Mutating a two-helix minibinder against a methyl-accepting transducer domain

The target is a methyl-accepting transducer domain-containing protein from Azoarcus sp. DD4.

Target sequence: MHTAFTEIRQLVEDFLRRTAAIAELTHQVKGIAGQTNLLALNAAIEAARAGEQGRGFAVVADEVRKLAEHSSQAAGGIEEVATALGAQSATVGDSLQSGHRSLEAALEQLAGLQQVMLAAGDAVATTTREIDGNAEAVREQSRGSTEVAGKVDEIARMVEDNSQVVVRAAGAARKLEELAGGLAGAVLVFRV

Starting binder sequence: MLRRLLREHMRQARRINRLIAKLSKVDFDSPEGRRLMRELARIPRKQSRTLPEIEEAAEEMAS

Modelled complex:
């Protein structure tokens, strides 16, 4: 990622250097074309003064002058293109730097997210251990409940046995009452 | 390629300037004057051929 950014930045800088070199050469061409234009103009004037003798020279001088003007205009056009490309390259450089900063910020956010995810994993592990402990406690509670149910059943049997003892005691009490009544009756018969 | 074409164009322009200067000093009807004039006529033809190449290279640079 950083290597790709450095490579693209290097390409932009290399492009800027090449564009500047072309702008410099173009400036020199424009200067020479201006000189040629003036020399050709002066040559055309001299040819006109020579009359018939200078007619061929006048034609060539005029052709040279026109080509110098065309060369100057072409150089001007190239200079404009080089300037525009320089401005565009600067804009590309700025966008590249901005994108690099955004990427660095995103990587920082991902690192923070990783920390949050590790903390969440730890919390889940802790919760899982607590759930396992609760499950074990529930199993122990269930065993305890079964034991209590068994003791309640035992108590129910004791209540049944006690009830039978009470029935027998009531029966014995009724028998004693009958015997006491019979004895009281036997005492009354001796009267004297 | 554009830099090479521009350098060549400059060389031809300097040659034109020297030929004009020489022609200003000689009789146009002399053998030397006719020779110089033939030489001077040749260079604009060469520049006419190469100037579109320079313009084309500049347009490629703009795209």
């Amino acid at each position: 990622m950083h290597t790709a950014f450095t490579e693209i930045r290097q390409l932009v800088e290399d492009f800027l250097r090449r564009t500047a070199a072309i702008a410099e050469l173009t400036h020199q061409v424009k200067g020479i074309a201006g000189q040629t234009n003036l020399l050709a103009l002066n040559a055309a004037i001299e040819a006109a003064r020579a009359g018939e003798q200078g007619r061929g020279f006048a034609v060539v001088a005029d052709e040279v002058r026109k080509l110098a003007e065309h060369s100057s205009q072409a150089a001007g056009g190239i200079e404009e293109v080089a300037t525009a490309l320089g401005a565009q390259s600067a804009t590309v450089g700025d966008s590249l730097q901005s994108g690099h900063r955004s990427l660095e910020a995103a990587l920082e956010q991902l690192a923070g997210l990783q920390q949050v995810m590790l903390a969440a994993g730890d919390a889940v592990a802790t919760t899982t251990r607590e759930i396992d402990g609760n499950a074990e406690a529930v199993r122990e509670q269930s065993r305890g409940s079964t034991e209590v149910a068994g003791k309640v059943d035992e108590i129910a049997r004791m209540v049944e046995d006690n009830s039978q003892v009470v029935v027998r005691a009531a029966g014995a009490a009724r028998k004693l009452e009958e015997l006491a009544g019979g004895l009281a009756g036997a005492v009354l018969v001796f009267r004297v | 390629m554009l830099r090479r074409l521009l350098r060549e164009h400059m060389r031809q322009a300097r040659r034109i300037n020297r030929l004009i200067a020489k022609l200003s000093k000689v009789d146009f009807d002399s053998p030397e004057g006719r020779r110089l004039m033939r030489e001077l006529a040749r260079i604009p033809r060469k520049q006419s051929r190469t100037l579109p190449e320079i313009e084309e290279a500049a347009e490629e640079m703009a795209s």

All structures and binding outcomes described here were computed, and none was measured in an experiment.

The first variant changed the starting binder's leucine 40 to methionine and methionine 61 to arginine, both in the second helix. Leu40 had rested against target Val60, and Met61 among target Ile22, Val81, Ala82 and Leu85. The calculation disfavored the pair and gave no reliable bound structure. A charged arginine probably suited that nonpolar patch poorly, though the other mutation may have contributed. The starting design remained the reference, the best design so far.

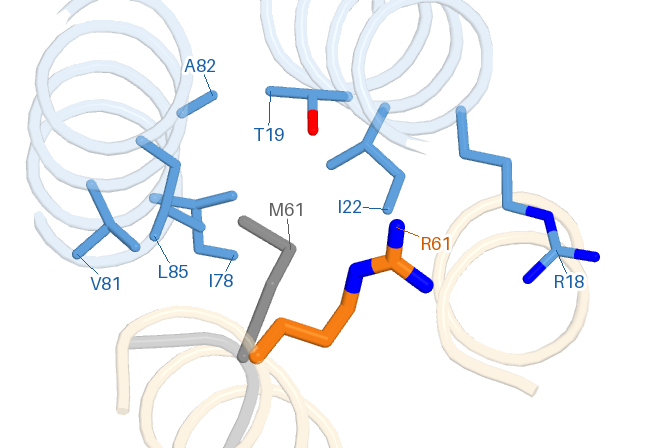
Methionine 61 to arginine, overlaid on the earlier pose near target Ile22, Val81 and Leu85, with the old side chain gray, the new one orange and target residues blue. Dashes in these pictures mark polar contacts in a single prediction; the text goes by what most predictions agree on, which may be fewer bonds.

The next variant changed phenylalanine 28 to glutamate and methionine 61 to phenylalanine. Phe28, in the binder's loop, had touched target Ala50, Gly54 and Phe57, while Met61 occupied the patch around target Ile22. Predicted affinity was higher, and this variant became the reference. Glu28 still touched target Phe57, and Phe61 met target Thr19, Ile22, Ala82 and Leu85. The binder's Leu6 also gained contact with target Ile22 and Leu25, and its Pro44 with target Val64. Closer seating of the helices may explain the gain, which neither mutation could claim alone.

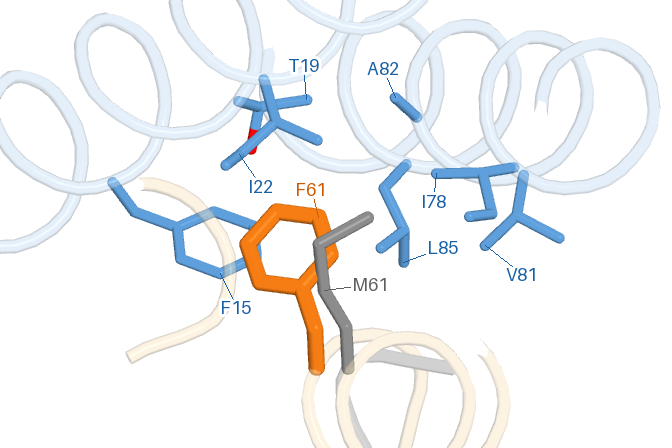
Methionine 61 to phenylalanine, with target Thr19, Ile22, Ala82 and Leu85.

Histidine 9 to tyrosine was then paired with isoleucine 43 to alanine. His9, in the first helix, had hydrogen-bonded to target Ser71, whereas Ile43, in the second, had no persistent target contact. The variant was predicted to bind more tightly and became the reference. Tyr9 kept the hydrogen bond and also reached target Val29, while Ala43 made no lasting contact. The longer ring plausibly added nonpolar contact without sacrificing the polar one, although an indirect effect of Ala43 remained possible.

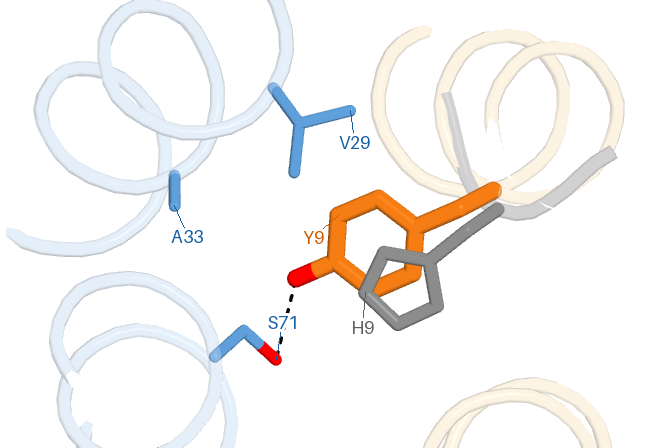
Histidine 9 to tyrosine, with target Val29, Ala33 and Ser71.

Another variant changed leucine 51 to asparagine and phenylalanine 61 to glutamine. Leu51, in the second helix, had lain against target His70 and Ser71, and Phe61 against target Thr19, Ile22 and Leu85. Predicted affinity was far lower, and no dependable pose emerged. Replacing both hydrophobic side chains with amides probably removed much of the incentive to bury this helix.

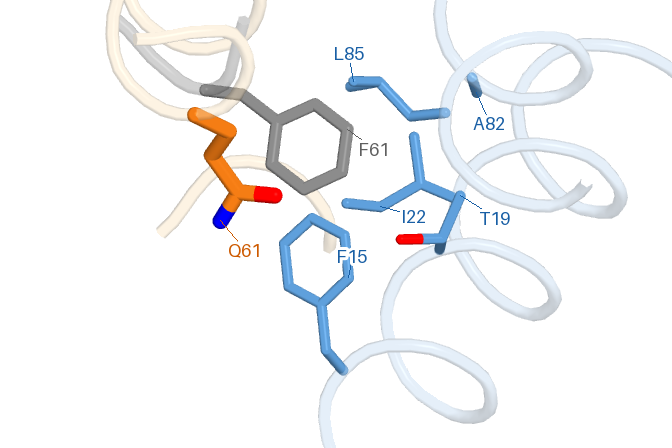
Phenylalanine 61 to glutamine, with target Thr19, Ile22 and Leu85.

Isoleucine 20 to valine came with glutamine 47 to methionine. Ile20, in the first helix, had touched target Leu39 and Ala40, and Gln47, in the second, target Leu67. These mutations were expected to reduce affinity and were dropped. Met47 kept the contact with target Leu67, and the binder's Pro44 gained one with target Glu63, but Val20 reached only target Leu39. The shorter valine may have left a gap.

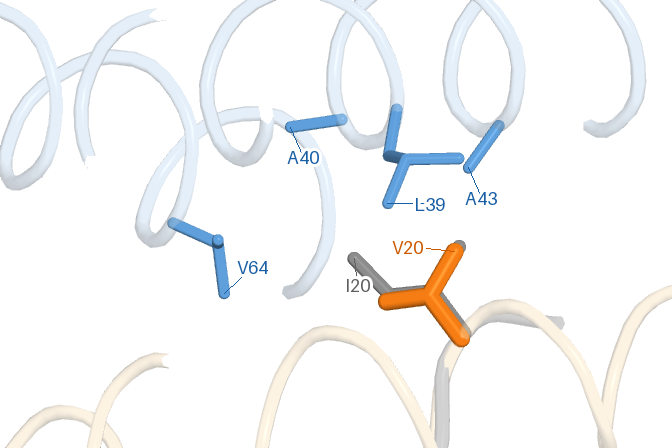
Isoleucine 20 to valine, with target Leu39 and Ala40.

In the first helix, leucine 6 to lysine was combined with alanine 13 to serine. Leu6 had nestled among target Ile22, Leu25 and Val29, and Ala13 against target Ile32. The calculation strongly disfavored the variant and could not place it with confidence. Both mutations put polar groups against aliphatic side chains, which likely cost hydration without offering hydrogen bonds in return.

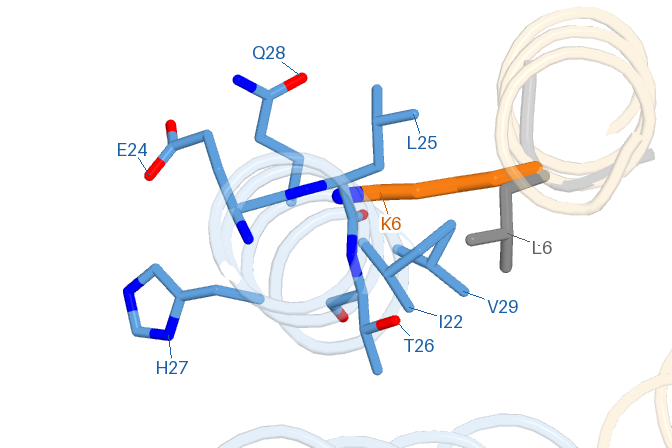
Leucine 6 to lysine, overlaid on the earlier pose near target Ile22, Leu25 and Val29.

Near the binder's C-terminus, the next mutations were phenylalanine 61 to serine and alanine 62 to glycine. Phe61 had covered target Thr19, Ile22 and Leu85, while Ala62 only grazed target Val81 and Leu85. Binding was predicted to be much weaker. Ser61 held no lasting contact, Gly62 remained marginal, and the binder's Leu6 lost target Ile22. Serine was probably too small and polar for the patch, and glycine may have loosened the helix end.

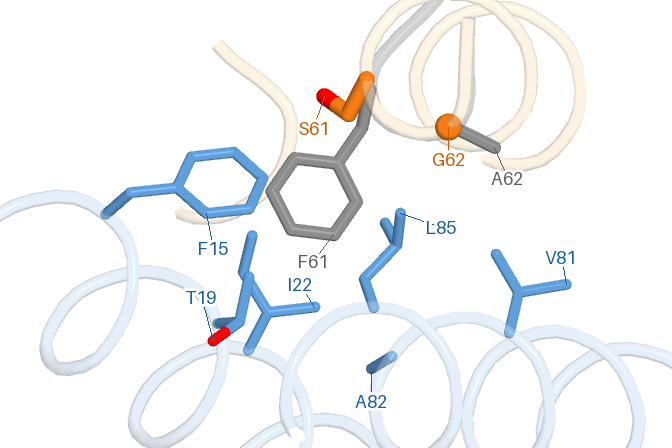
Phenylalanine 61 to serine and alanine 62 to glycine, with target Ile22, Val81 and Leu85.

Methionine 10 to glutamine was tested alongside alanine 58 to isoleucine. Met10, in the first helix, had touched target Gln28 and Val29, and Ala58, in the second, target Ile78. The pair was expected to reduce affinity sharply, and its binding mode was uncertain. Glutamine may have weakened a nonpolar contact, or the branched isoleucine may have crowded a space suited to alanine.

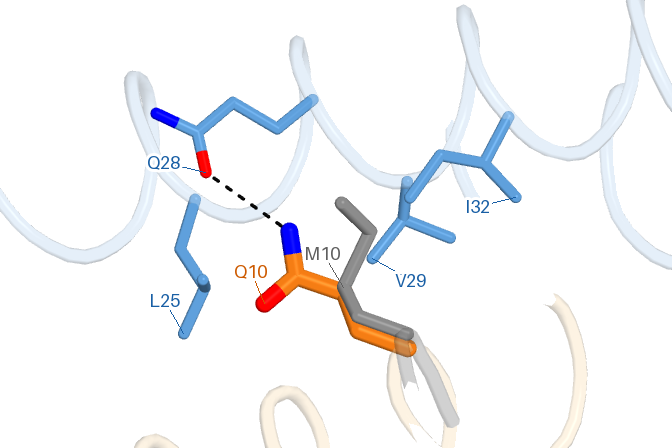
Methionine 10 to glutamine, with target Gln28, Val29 and Ile32.

The following variant changed arginine 14 to proline and glutamine 47 to tryptophan. Arg14, in the first helix, had leaned on target Ile32, and Gln47 on target Leu67. Predicted affinity fell steeply, with no trustworthy model of the complex. Proline lacks the backbone NH that a helix needs and probably distorted this one, and the bulky tryptophan may also have been hard to fit.

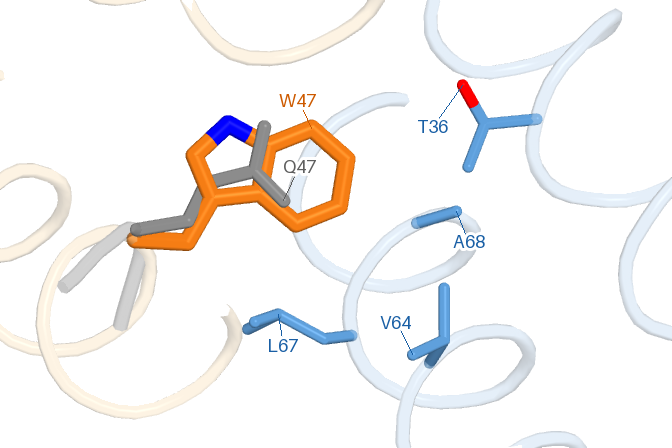
Glutamine 47 to tryptophan, with target Val64, Leu67 and Ala68.

Arginine 14 to valine was then joined with phenylalanine 61 to histidine. The old residues had contacted target Ile32 and the target patch of Thr19, Ile22 and Leu85, respectively. The variant was predicted to bind much more weakly. Val14 retained its contact, and His61 hydrogen-bonded to target Thr19 and touched Ile22, but no longer reached Leu85. The binder's Leu6 also lost target Ile22 and Val29. The new hydrogen bond apparently did not repay the lost hydrophobic packing, and valine's low helix propensity may have added to the cost.

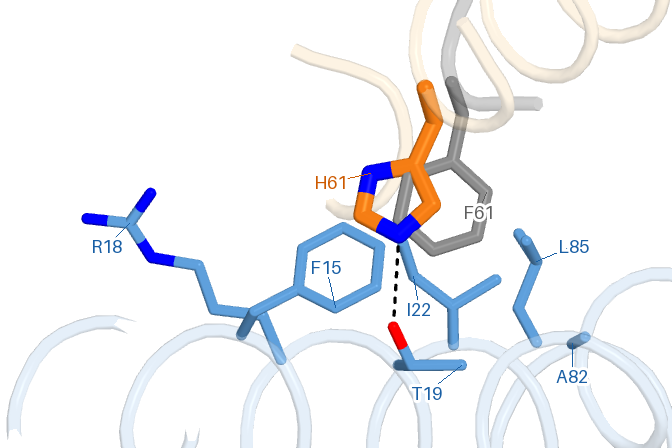
Phenylalanine 61 to histidine, with target Thr19, Ile22 and Leu85.

Next came leucine 6 to methionine with leucine 40 to arginine. Leu6 had sat among target Ile22, Leu25 and Val29, and Leu40 against target Phe57 and Val60. This combination was heavily disfavored by the calculation, which found no convincing pose. Methionine is a conservative replacement, so a charge on the nonpolar surface facing position 40 was the likelier cause.

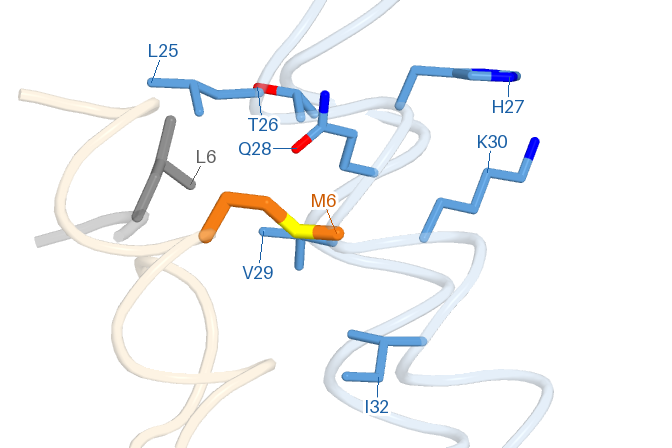
Leucine 6 to methionine, overlaid on the earlier pose near target Leu25 and Val29.

Tyrosine 9 to leucine was paired with glutamate 28 to serine. Tyr9 had touched target Val29 and hydrogen-bonded to target Ser71, while Glu28 only skimmed target Gln53, Gly54, Gly56 and Phe57. Predicted affinity was much lower. Leu9 hardly reached its neighbors, and the binder's Ala13 and Gln47 lost target Ile32 and Leu67. New hydrogen bonds, from Ser28 to the backbone of target Gln53 and from the binder's Glu55 to target His70, did not compensate. Tyrosine's reach and hydroxyl may have helped hold the helices in place.

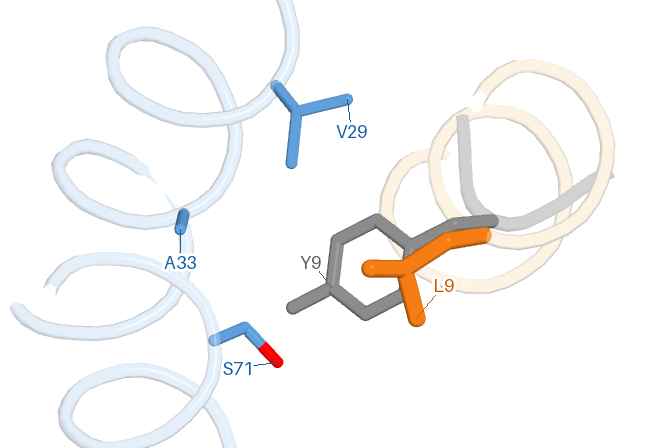
Tyrosine 9 to leucine, with target Val29, Ala33 and Ser71.

Another variant changed phenylalanine 61 to tyrosine and alanine 62 to phenylalanine. Phe61 had contacted target Thr19, Ile22 and Leu85, with Ala62 at the fringe of target Val81 and Leu85. Predicted affinity was about the same, and the reference was kept. Tyr61 touched only target Ile22, while Phe62 spread over target Ile22, Val81, Ala82 and Leu85. The neighboring ring seemed to take over coverage of the patch.

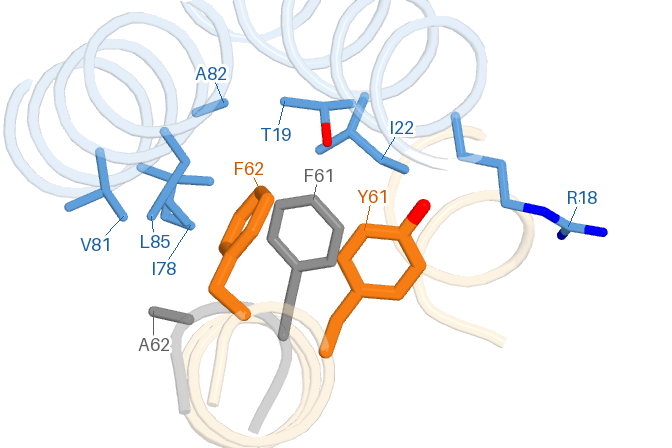
Phenylalanine 61 to tyrosine and alanine 62 to phenylalanine, with target Ile22, Val81, Ala82 and Leu85.

Arginine 7 to tryptophan, in the first helix, came with isoleucine 54 to asparagine, in the second. Arg7 had rested on target Leu25, and Ile54 had just brushed target Ile78. The calculation strongly disfavored the variant and left its pose unresolved. These modest contacts did not explain so large a loss, though Ile54 may have supported the binder's own fold.

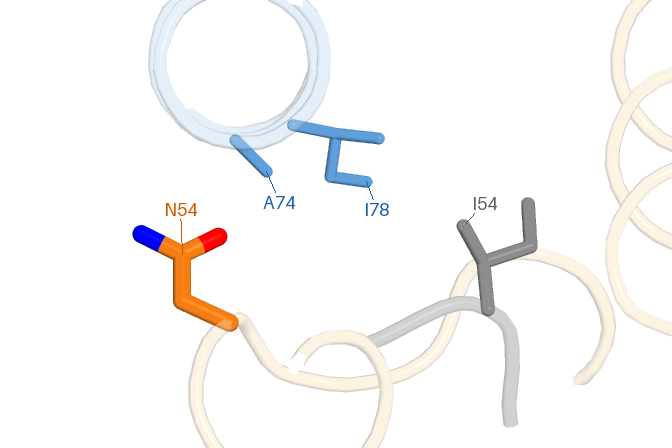
Isoleucine 54 to asparagine, overlaid on the earlier pose near target Ala74 and Ile78.

Leucine 51 to histidine was next combined with phenylalanine 61 to histidine. Leu51 had touched target His70 and Ser71, and Phe61 target Thr19, Ile22 and Leu85. Much weaker binding was predicted, without a reliable structure. Both variants carrying His61 had now fared badly, suggesting that a polar ring could not stand in for phenylalanine, although neither tested it alone.

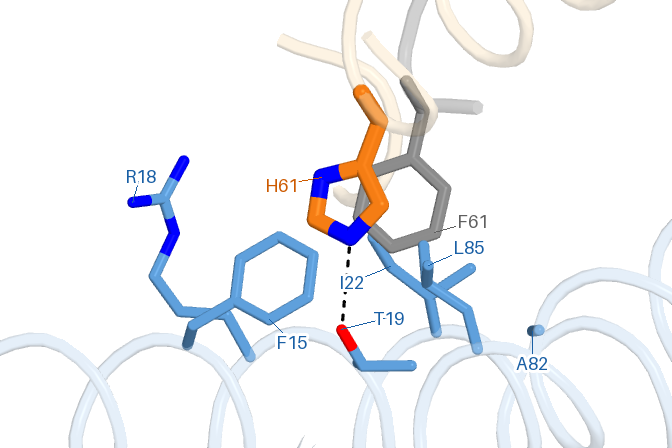
Phenylalanine 61 to histidine, with target Thr19, Ile22, Ala82 and Leu85.

Methionine 10 to isoleucine was tried with phenylalanine 61 to methionine, the starting residue. Met10 had contacted target Gln28 and Val29, and Phe61 target Thr19, Ile22 and Leu85. Predicted affinity was essentially unchanged, so the reference stood. Ile10 kept target Val29, and Met61 kept target Ile22 and Leu85, although the binder's Leu6 lost target Ile22. Hydrophobic character seemed to matter more than exact shape at these positions.

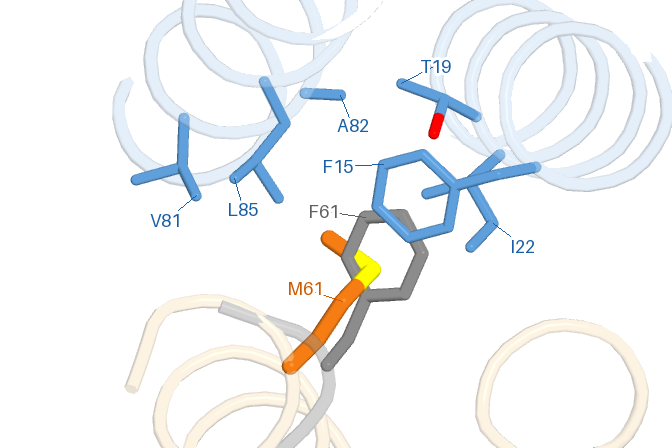
Phenylalanine 61 to methionine, with target Thr19, Ile22 and Leu85.

The next variant changed leucine 40 to methionine and leucine 51 to glutamine. Leu40 had lain against target Phe57 and Val60, and Leu51 against target His70 and Ser71. It was predicted to bind more weakly. Met40 kept target Val60 but traded Phe57 for Val64, and Gln51 kept its neighbors and hydrogen-bonded to target Ser71. The binder's Leu6 and Glu55 lost target Ile22 and Ala74. A small shift in packing may have outweighed the added hydrogen bond.

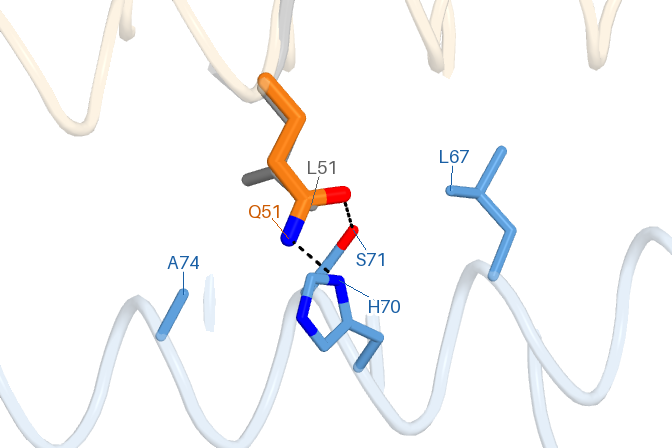
Leucine 51 to glutamine, with target His70 and Ser71.

Arginine 15 to tyrosine was paired with proline 44 to lysine. Arg15, in the first helix, had no lasting target contact, and Pro44, in the second, touched target Val64. The mutations were expected to enhance affinity greatly, and the variant became the reference. Tyr15 made no persistent contact, while Lys44 lay against target Glu63 and Val64. The binder's Ile16 and Leu40 lost target Val64 and Phe57, respectively. Removing proline may have regularized the helix while placing a positive charge near the target's glutamate, but Tyr15 could have contributed indirectly.

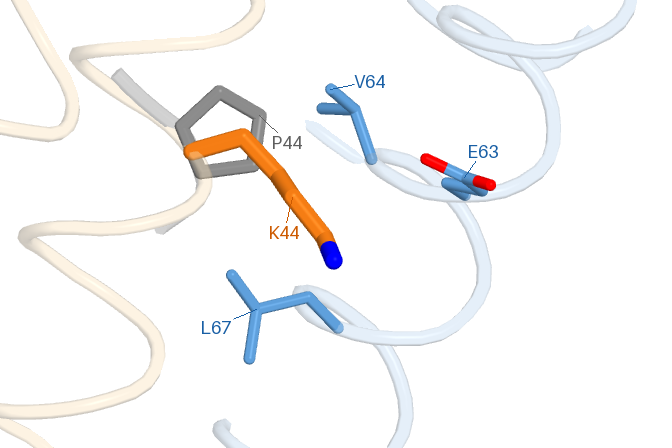
Proline 44 to lysine, with target Glu63, Val64 and Leu67.

This variant was the best overall, with a confidently modelled interface and far higher predicted affinity than the starting design. It carried the new residues Tyr9, Tyr15, Glu28, Ala43, Lys44 and Phe61.

Final binder sequence: MLRRLLREYMRQARYINRLIAKLSKVDEDSPEGRRLMRELARAKRKQSRTLPEIEEAAEEFAS

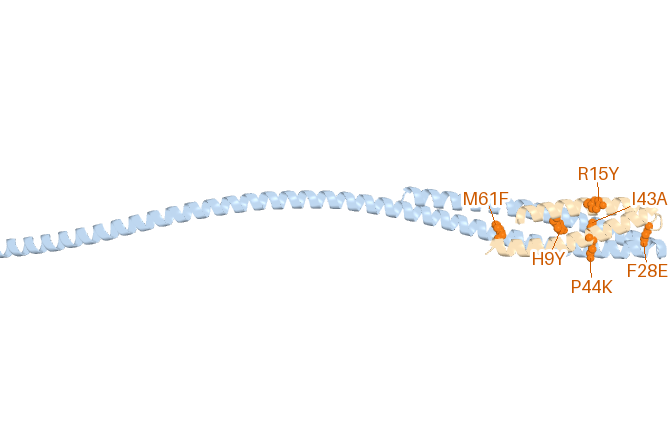
The final complex, with the target pale blue, the binder pale orange and side chains that differ from the start as orange spheres.

Taken together, the predictions favored two unbroken helices presenting a largely hydrophobic face. Position 61 called for phenylalanine or methionine against target Ile22 and Leu85, with tyrosine tolerated alongside Phe62. The favored designs kept Leu6 against target Leu25 and Val29, methionine at 10 (isoleucine was tolerated), Ile20 against target Leu39 and Ala40, Leu40 against target Val60, and Leu51 against target His70 and Ser71. Small alanines at 13 and 58 faced target Ile32 and Ile78.

The favored polar residues had specific partners: Tyr9 hydrogen-bonded to target Ser71, Glu28 to the backbone of target Gly56 and Phe57, and the never-mutated Asn17 to target Thr36, while Lys44 lay beside target Glu63. The calculations argued against charged or polar side chains at 6, 40, 51 and 61, proline within a helix, and trading nonpolar packing for an extra hydrogen bond. Because every variant carried two mutations, each of these preferences remained an inference.